# Designing a minibinder for a reverse transcriptase zinc-binding domain-containing protein

The target was a reverse transcriptase zinc-binding domain-containing protein from *Microthlaspi erraticum*.

Target sequence: MDVNCLLCNVGLENRDHFLFDCEASWRIWSAVARRCNITPLRSWPQSLEQMRTLSSGKLWKRLTLLAWQASIYWIWSERNGRLHRGIFTPETTIVSSIDRQIRNRIASYRDTNTVVASRLLQLWISSAP

Starting binder sequence: MSKKEKEEKEFLEIFREILDLNDDLDMLDFAYEMFTKKISNYSPEAKKKMKEIYEEEKKKFKQ

Computed backbone of the complex, before any changes:
């Protein structure tokens, strides 16, 4: 296997490349991370440690973790779609899907804590480019 | 190891690392619900391991 990564068509198809040494996944995570006011880290061990040691306030920490998990999920979903179905999704669509998932989760909090839901949504919307 | 088995093993490693980071039940459930939604075509064995990981992590919040 001379070219292995399904997202960038360069580099090896393994976890450490996929998250986030791969140029395609890095662009996606970087775009999302910018909205969380963090400097994203490119290697999986560093990214994992960054999430473990977030020092921001509780609302920003929750947003960052939601965004990070959603980014990983949608990047993985795109990899699977390419691998199993031959379906390619534009990066802008992937970023939009991540945004929608974050918004949907925030909206679900309205039933249990309307104040937290409003504050999280305000933070997320105000960070939009 | 088959391509599918490699994919499922990589996924399970990532999944466990992600779940271990979550510090409340809401965040744990967000991760579990999200990731299980797109793996319907994974082997029954992989799905079972995902549930085991989730239940194991969930026990941390019963204290």
């Amino acid at each position: 296997m001379d070219v292995n990564c399904l997202l960038c068509n360069v580099g090896l198809e393994n976890r450490d490349h996929f998250l986030f040494d791969c140029e395609a996944s890095w662009r996606i995570w970087s775009a999302v991370a910018r909205r969380c006011n963090i400097t994203p880290l490119r290697s999986w061990p560093q990214s994992l440690e960054q999430m473990r040691t977030l020092s921001s306030g509780k609302l920003w920490k929750r947003l960052t973790l939601l965004a990070w998990q959603a980014s990983i999920y949608w990047i993985w979903s795109e990899r699977n779609g390419r691998l199993h179905r031959g379906i390619f999704t534009p990066e802008t669509t992937i970023v939009s899907s991540i945004d929608r998932q974050i918004r949907n989760r925030i909206a679900s909090y309205r039933d249990t804590n309307t104040v937290v839901a409003s504050r999280l949504l305000q933070l997320w919307i105000s960070s939009a480019p | 190891m088959s391509k599918k088995e490699k994919e499922e093993k990589e996924f399970l490693e990532i999944f466990r690392e992600i779940l271990d980071l979550n510090d409340d039940l809401d965040m744990l459930d967000f991760a579990y619900e999200m990731f299980t939604k797109k793996i319907s075509n994974y082997s029954p064995e992989a799905k079972k391991k995902m549930k085991e990981i989730y239940e194991e992590e969930k026990k941390k919040f019963k204290q």

All structures and binding effects described here came from calculation rather than experiment.

## D29E/M34F/Y42K

In the second helix of the starting binder, D29 grazed target R105, while M34 lay against Q69, A70, Y73 and Q101. Loop residue Y42 hydrogen-bonded to target W76. With D29E/M34F/Y42K, predicted affinity fell sharply, leaving the starting design as the incumbent.

F34 kept only Y73 and Q101, and E29 and K42 made little or no contact. A rigid ring may fit poorly where methionine could bend, although the three changes were not separated.

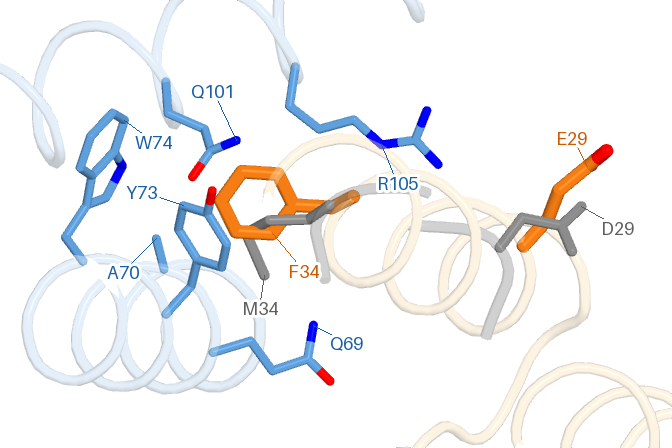
M34F and D29E near target Q69, A70, Y73, Q101 and R105, with old side chains gray, new ones orange and target residues blue. Each close-up shows one of several predicted models, with close polar atoms joined by dashes; a bond that most other predictions lack is treated as absent in the text.

## E17F/F30M

E17, in the binder's first helix, paired with target R15, hydrogen-bonded to W44 and rested against W44 and L48. Binder F30, in the second helix, touched L66, Q101 and R105. The E17F/F30M design scored below the incumbent.

F17 retained the packing but could make neither polar bond. M30 shifted toward target R105 and Y109, and binder D26 lost its salt bridge to R62. Either change could have been responsible.

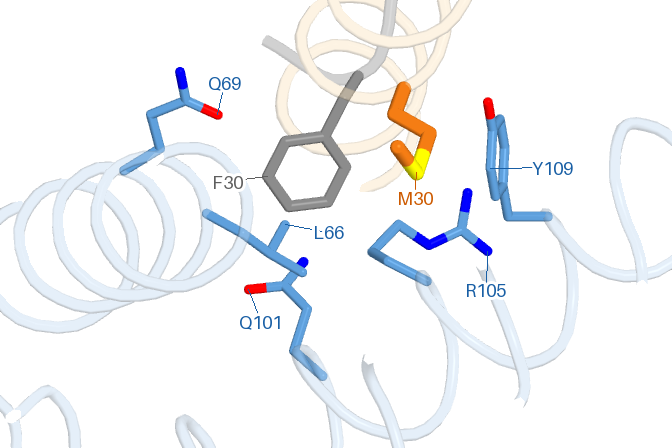
F30M among target L66, Q69, Q101, R105 and Y109.

## E7L

Early in the first helix, binder E7 only brushed target W76, N80, L83 and H84. Introducing E7L left predicted affinity essentially unchanged, and the incumbent stayed.

Leucine settled against target E13, R79 and L83, but binder I14 lost W76 and binder K38 lost Y73. The gains and losses may have canceled.

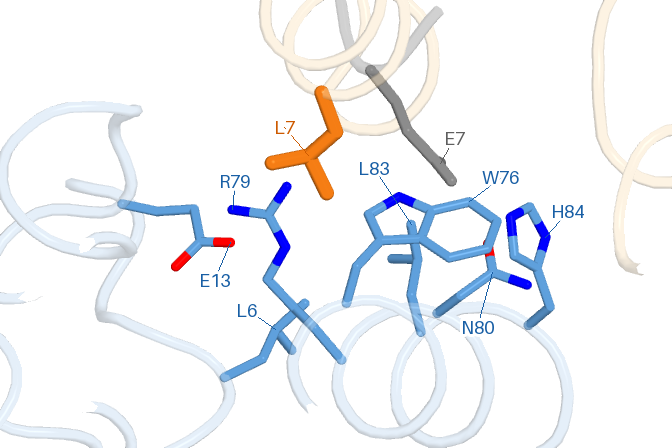
E7L near target E13, W76, R79, N80, L83 and H84.

## I14V/A31S/Y42F

Binder I14 sat against target R15, L19, W44 and W76. A31, in the second helix, just reached Q69, and Y42 had its hydrogen bond to W76. I14V/A31S/Y42F scored level with the incumbent and was not kept.

The shorter V14 no longer reached W76, S31 hydrogen-bonded to Q69, and F42 leaned on W76. Binder E17 traded its polar bonds with R15 and W44 for a salt bridge to R52, suggesting some freedom in how these polar groups paired up.

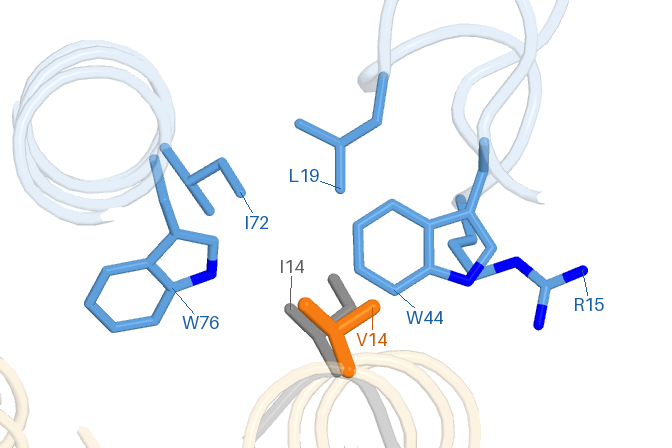
I14V beside target R15, L19, W44, I72 and W76.

## E33V/F35Y

Both changes lay in the binder's second helix, where E33 formed a salt bridge with target R105 and F35 nestled against I72 and Y73. The calculation disfavored E33V/F35Y.

V33 had no lasting contact. Y35 preserved the packing and added a hydrogen bond to the backbone of target Q69. Losing the charge pair is a plausible cause, though the new hydroxyl may also have been costly to bury.

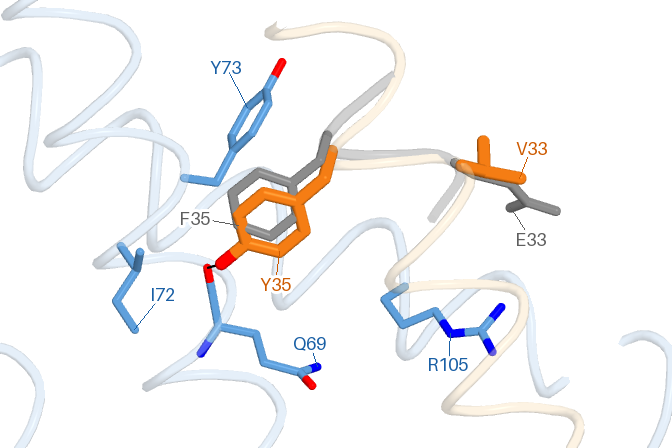
F35Y and E33V with target Q69, I72, Y73 and R105.

## M27W/F30Q/Y42S

Binder M27, early in the second helix, touched target R62, L65 and L66. F30 lay against L66, Q101 and R105, and Y42 bonded to W76. M27W/F30Q/Y42S was neither favored nor disfavored, so the incumbent remained.

W27 left L65 and L66 for Y109 and L120, keeping R62. Q30 hydrogen-bonded to R105 and S108, while S42 lost touch with the target. The tyrosine at 42 seemed dispensable, at least alongside these new contacts.

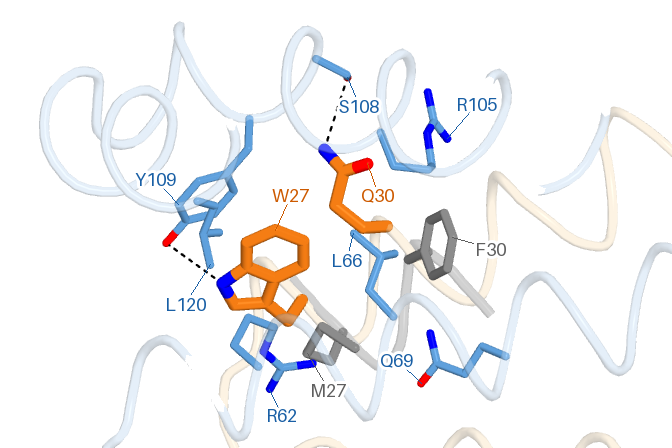
M27W and F30Q near target R62, L66, R105, S108, Y109 and L120.

## I18E

Binder I18, in the first helix, fitted against target W68, Q69 and I72. On its own, I18E was predicted to destabilize the complex.

Glutamate held on to Q69 alone. Tryptophan and isoleucine offer a largely nonpolar surface, so the carboxylate probably gave up water without finding a compensating charge.

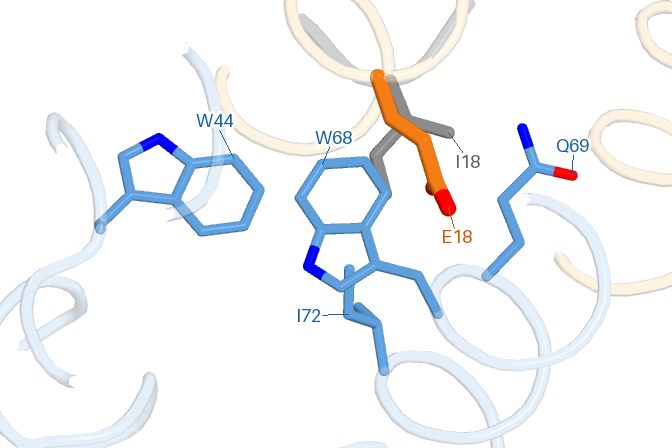
I18E facing target W44, W68, Q69 and I72.

## F30I/F35W

This design altered two binder phenylalanines, F30 against target L66, Q101 and R105, and F35 against I72 and Y73. Predicted affinity fell with F30I/F35W.

I30 touched only Y109, whereas W35 kept both old partners. Binder N22 also lost its hydrogen bond to Q69. Branching close to the backbone at 30, or extra bulk at 35, may have disturbed how the second helix sat.

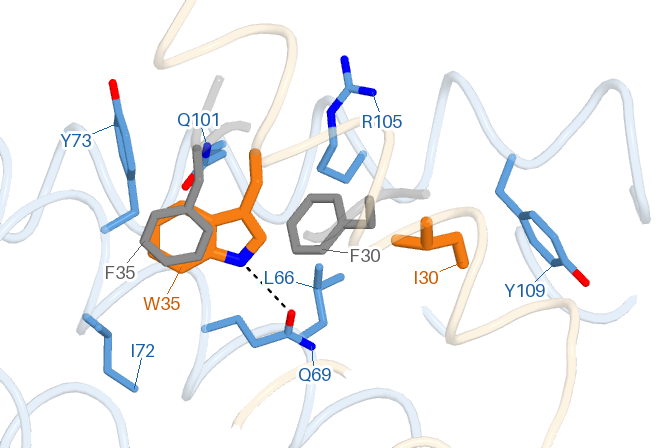
F30I and F35W among target L66, Q69, I72, Y73, Q101, R105 and Y109.

## E10L

Binder E10, in the first helix, made a salt bridge with target R79. The calculation favored E10L, and this design became the incumbent.

L10 tucked against target E13, N14, R15 and W76. Binder E13 and E17 also gained packing against R15, although binder I14 lost W44 and W76. An exposed salt bridge competes with water and is often worth little, so covering the tryptophan and nearby side chains with leucine was probably the better trade.

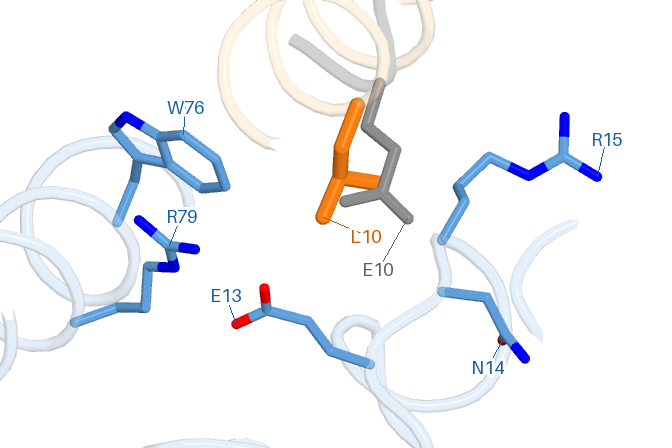
E10L with target E13, N14, R15, W76 and R79.

## F30W/K37L/K38A

Binder F30 still touched target L66, Q101 and R105. In the loop after the second helix, K37 skimmed Y73 and K38 rested on it. F30W/K37L/K38A scored far below the incumbent.

The binder adopted a different pose, with W30 on target Q69 and Y73, L37 on W76, and A38 near R15 and W44. The larger ring or the altered loop may have undermined the original fit, but contacts in a new pose cannot show which.

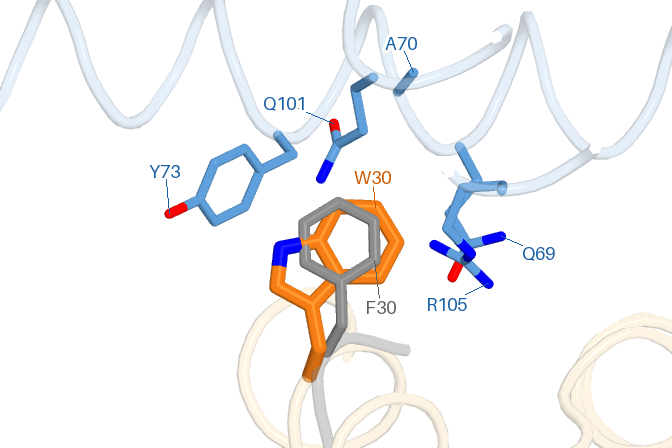
F30W near target Q69, A70, Y73, Q101 and R105, with the old binder laid onto the new pose.

## D26I

At the start of the second helix, binder D26 formed salt bridges with target R62 and R105, a backbone hydrogen bond with R105, and both packing and a hydrogen bond with Y109. Predicted affinity dropped with D26I.

Only the packing on Y109 survived at this position. A small acid suits a site flanked by arginines, and isoleucine presumably left their charges less well balanced.

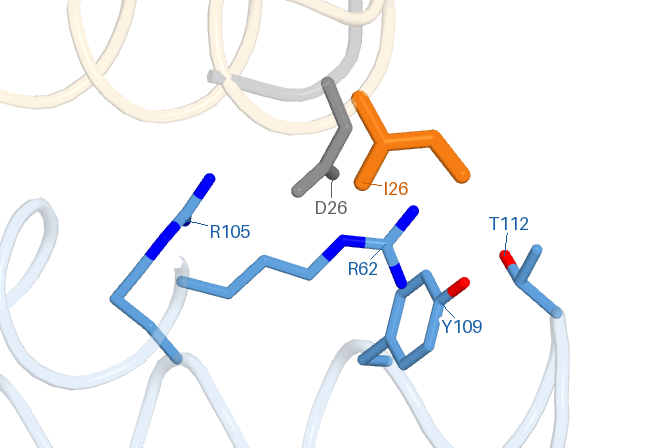
D26I beside target R62, R105, Y109 and T112.

## L10E/K38P/Y42P

Binder L10 covered target E13, N14, R15 and W76, K38 touched Y73, and Y42 now hydrogen-bonded to W76 and N80. L10E/K38P/Y42P was predicted to destabilize the complex severely.

The pose changed, placing E10 against target R52 and close to the like charge of E49. Neither proline held a contact. Since glutamate at 10 had been compatible with the original pose, the prolines, which restrict the backbone, were the likelier cause.

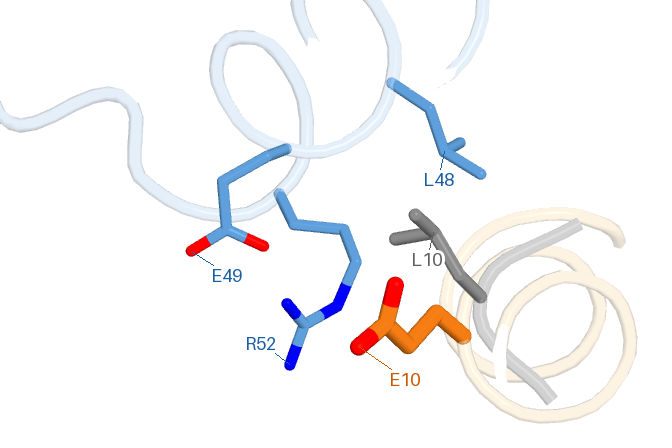
L10E near target L48, E49 and R52, with the old binder laid onto the new pose.

## E13M

Binder E13, in the first helix, both lay against target R15 and paired with its charge. E13M made no appreciable difference to predicted affinity and was not adopted.

Methionine kept the packing without the salt bridge. A long side chain alongside the arginine was apparently enough, perhaps because binder E17 still supplied a negative charge.

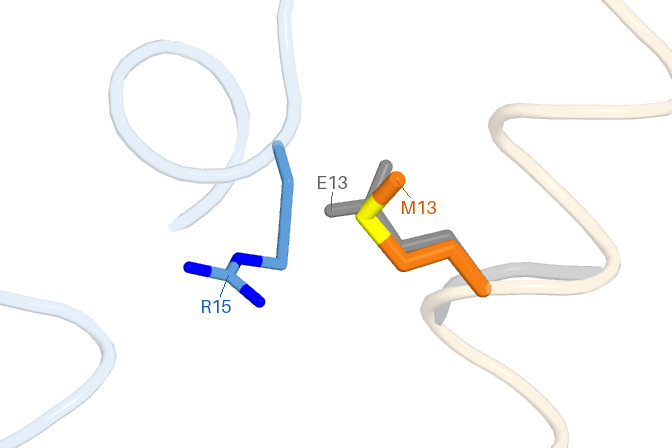
E13M next to target R15.

## F30V/E33D

Binder F30 and E33 shared target R105, the ring through packing and the acid through charge, and F30 also reached L66 and Q101. The shorter pair in F30V/E33D was disfavored by the calculation.

D33 preserved the salt bridge, but V30 left L66 and Q101 for Y109, and binder D26 lost its pairing with R62. The resemblance to the F30M and F30I designs pointed toward position 30, without isolating it.

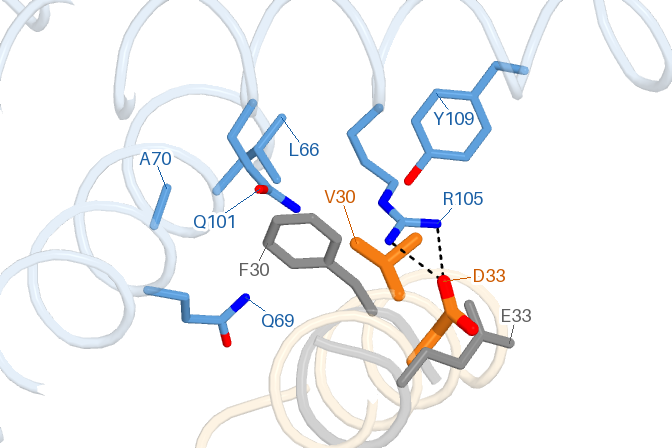
F30V and E33D among target L66, Q69, A70, Q101, R105 and Y109.

## L10F/E13D/D29K

Binder L10 occupied the patch formed by target E13, N14, R15 and W76. Binder E13 paired with R15, and D29 sat at the edge of R105. Together, L10F/E13D/D29K lowered predicted affinity.

F10 exchanged target E13 for F18, while D13 and K29 made no stable contact. Binder E33 lost its salt bridge to R105. Aspartate may have been too short to lie along R15, and lysine may have upset the charges around R105, but the larger ring could also have contributed.

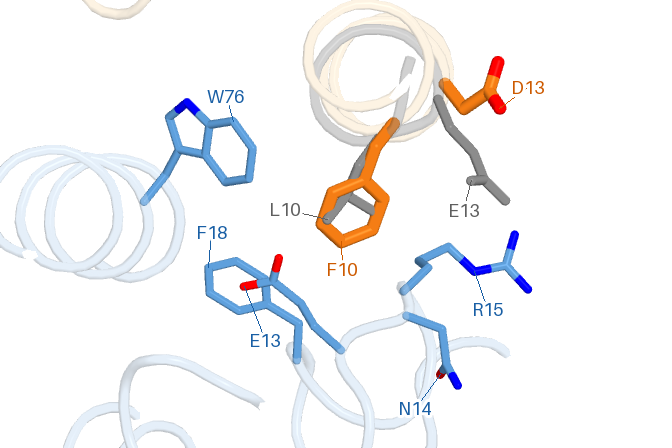
L10F and E13D with target E13, N14, R15, F18 and W76.

## I18Y/K38P

Binder I18 faced target W68, Q69 and I72, and K38 lay on Y73. The calculation strongly disfavored I18Y/K38P.

Y18 kept all of isoleucine's partners and added a hydrogen bond to the Q69 backbone, while P38 scarcely reached Y73. These contacts did not explain so large a drop. Crowding at 18 was possible, as was loop strain from the proline.

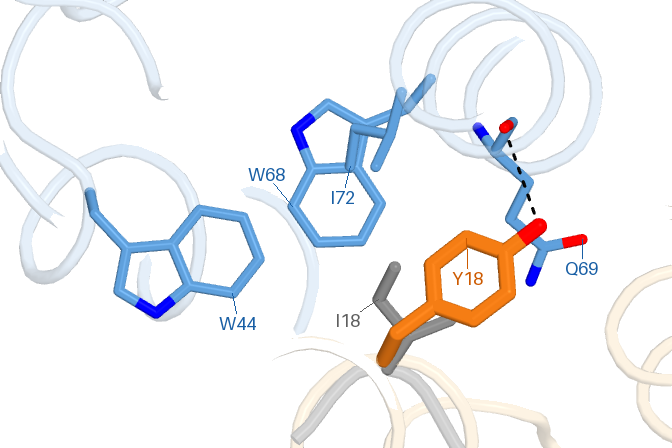
I18Y against target W44, W68, Q69 and I72.

## F30Q

Here the binder's F30, against target L66, Q101 and R105, was changed alone. F30Q scored about the same as the incumbent, which was retained.

Q30 lay along R105 and hydrogen-bonded to it, while binder D26 lost its contacts with Y109. The aromatic ring was therefore not essential in the model. A polar bond to the arginine may have replaced the lost packing.

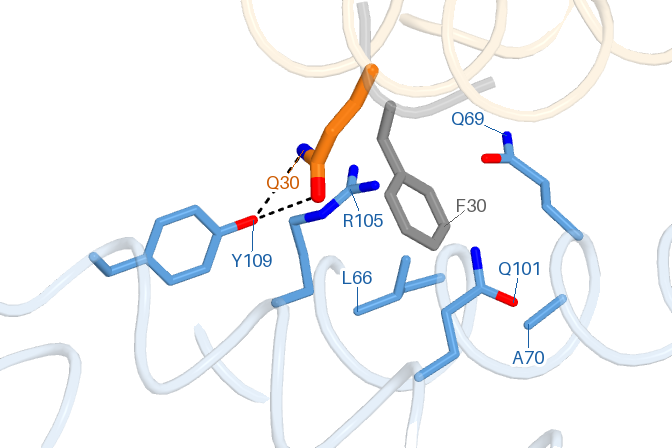
F30Q near target L66, Q69, A70, Q101, R105 and Y109.

## D23Y/M34L

In the loop between the binder's first two helices, D23 formed a salt bridge with target K61. M34 touched Q69, A70, Y73 and Q101. Predicted affinity rose with D23Y/M34L, and both changes entered the new incumbent.

Y23 spread across target M51, R52, K61 and L65 and hydrogen-bonded to the backbone of M51 and R52. L34 kept its predecessor's partners except A70. Tyrosine can cover nonpolar surface while its hydroxyl bonds to backbone, which plausibly explained the gain, although leucine's share was unknown.

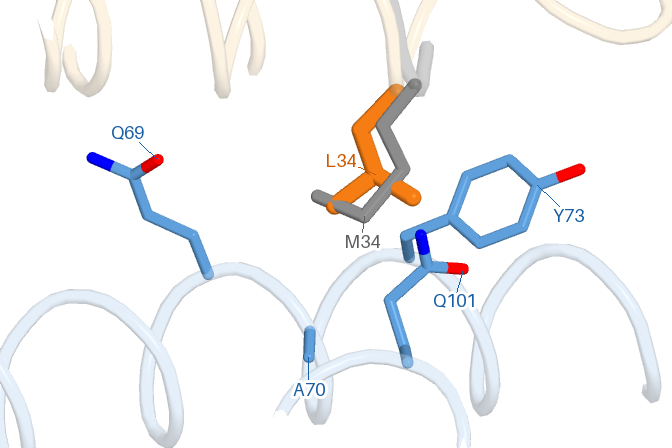
M34L with target Q69, A70, Y73 and Q101.

## I18V/M27L/E57Q

Binder I18 touched target W68, Q69 and I72, and M27 now rested on L65 and L66. E57, in the third helix, had no regular target contact. I18V/M27L/E57Q was predicted to stabilize the complex and replaced the incumbent.

V18 kept W68 and Q69, L27 added R62, and Q57 stayed clear of the target. Binder N22 regained a hydrogen bond to Q69 lost in the previous design. Compact aliphatic side chains may have let the helices seat better, but no single change could be credited.

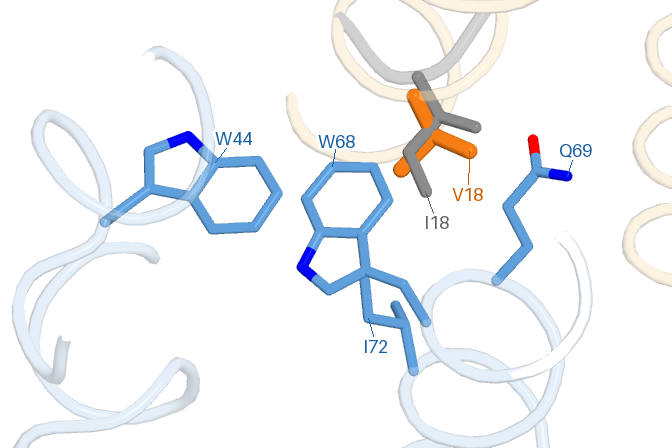
I18V beside target W44, W68, Q69 and I72.

## What the predictions favor

The best design carried E10L/I18V/D23Y/M27L/M34L/E57Q. It scored far above the start, and its interface was predicted with confidence.

Final binder sequence: MSKKEKEEKLFLEIFREVLDLNYDLDLLDFAYELFTKKISNYSPEAKKKMKEIYEEQKKKFKQ

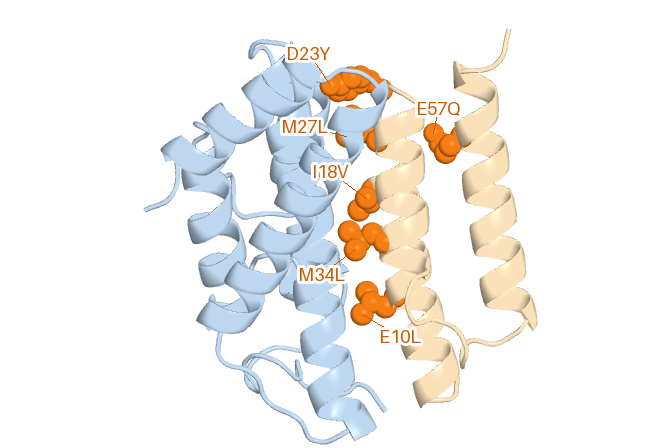
The whole final complex, with the target pale blue, the binder pale orange and side chains that differ from the start as orange spheres.

The predictions favor modestly sized nonpolar side chains along the binder's first two helices. The clearest case is leucine at 10, against target R15 and W76. Valine at 18 against W68, leucine at 27 against L65 and L66, and leucine at 34 against Y73 also fit, as does tyrosine at 23 over K61 and L65, though each arrived with other changes. Binder F11, L21 and F35 complete the packing, but the first two were never varied.

The target's arginines call for selective polar partners. The calculations support aspartate at binder position 26, between R62 and R105, and less directly glutamate at 17 and 33. Position 30 accepts phenylalanine or glutamine, and 13 accepts glutamate or methionine.

The changes to avoid are an acid at binder position 18 and a nonpolar replacement such as isoleucine at 26. Combined changes also argue for caution with larger rings at 18, 30, 34 and 35, with methionine, isoleucine or valine at 30, and with prolines at 38 and 42.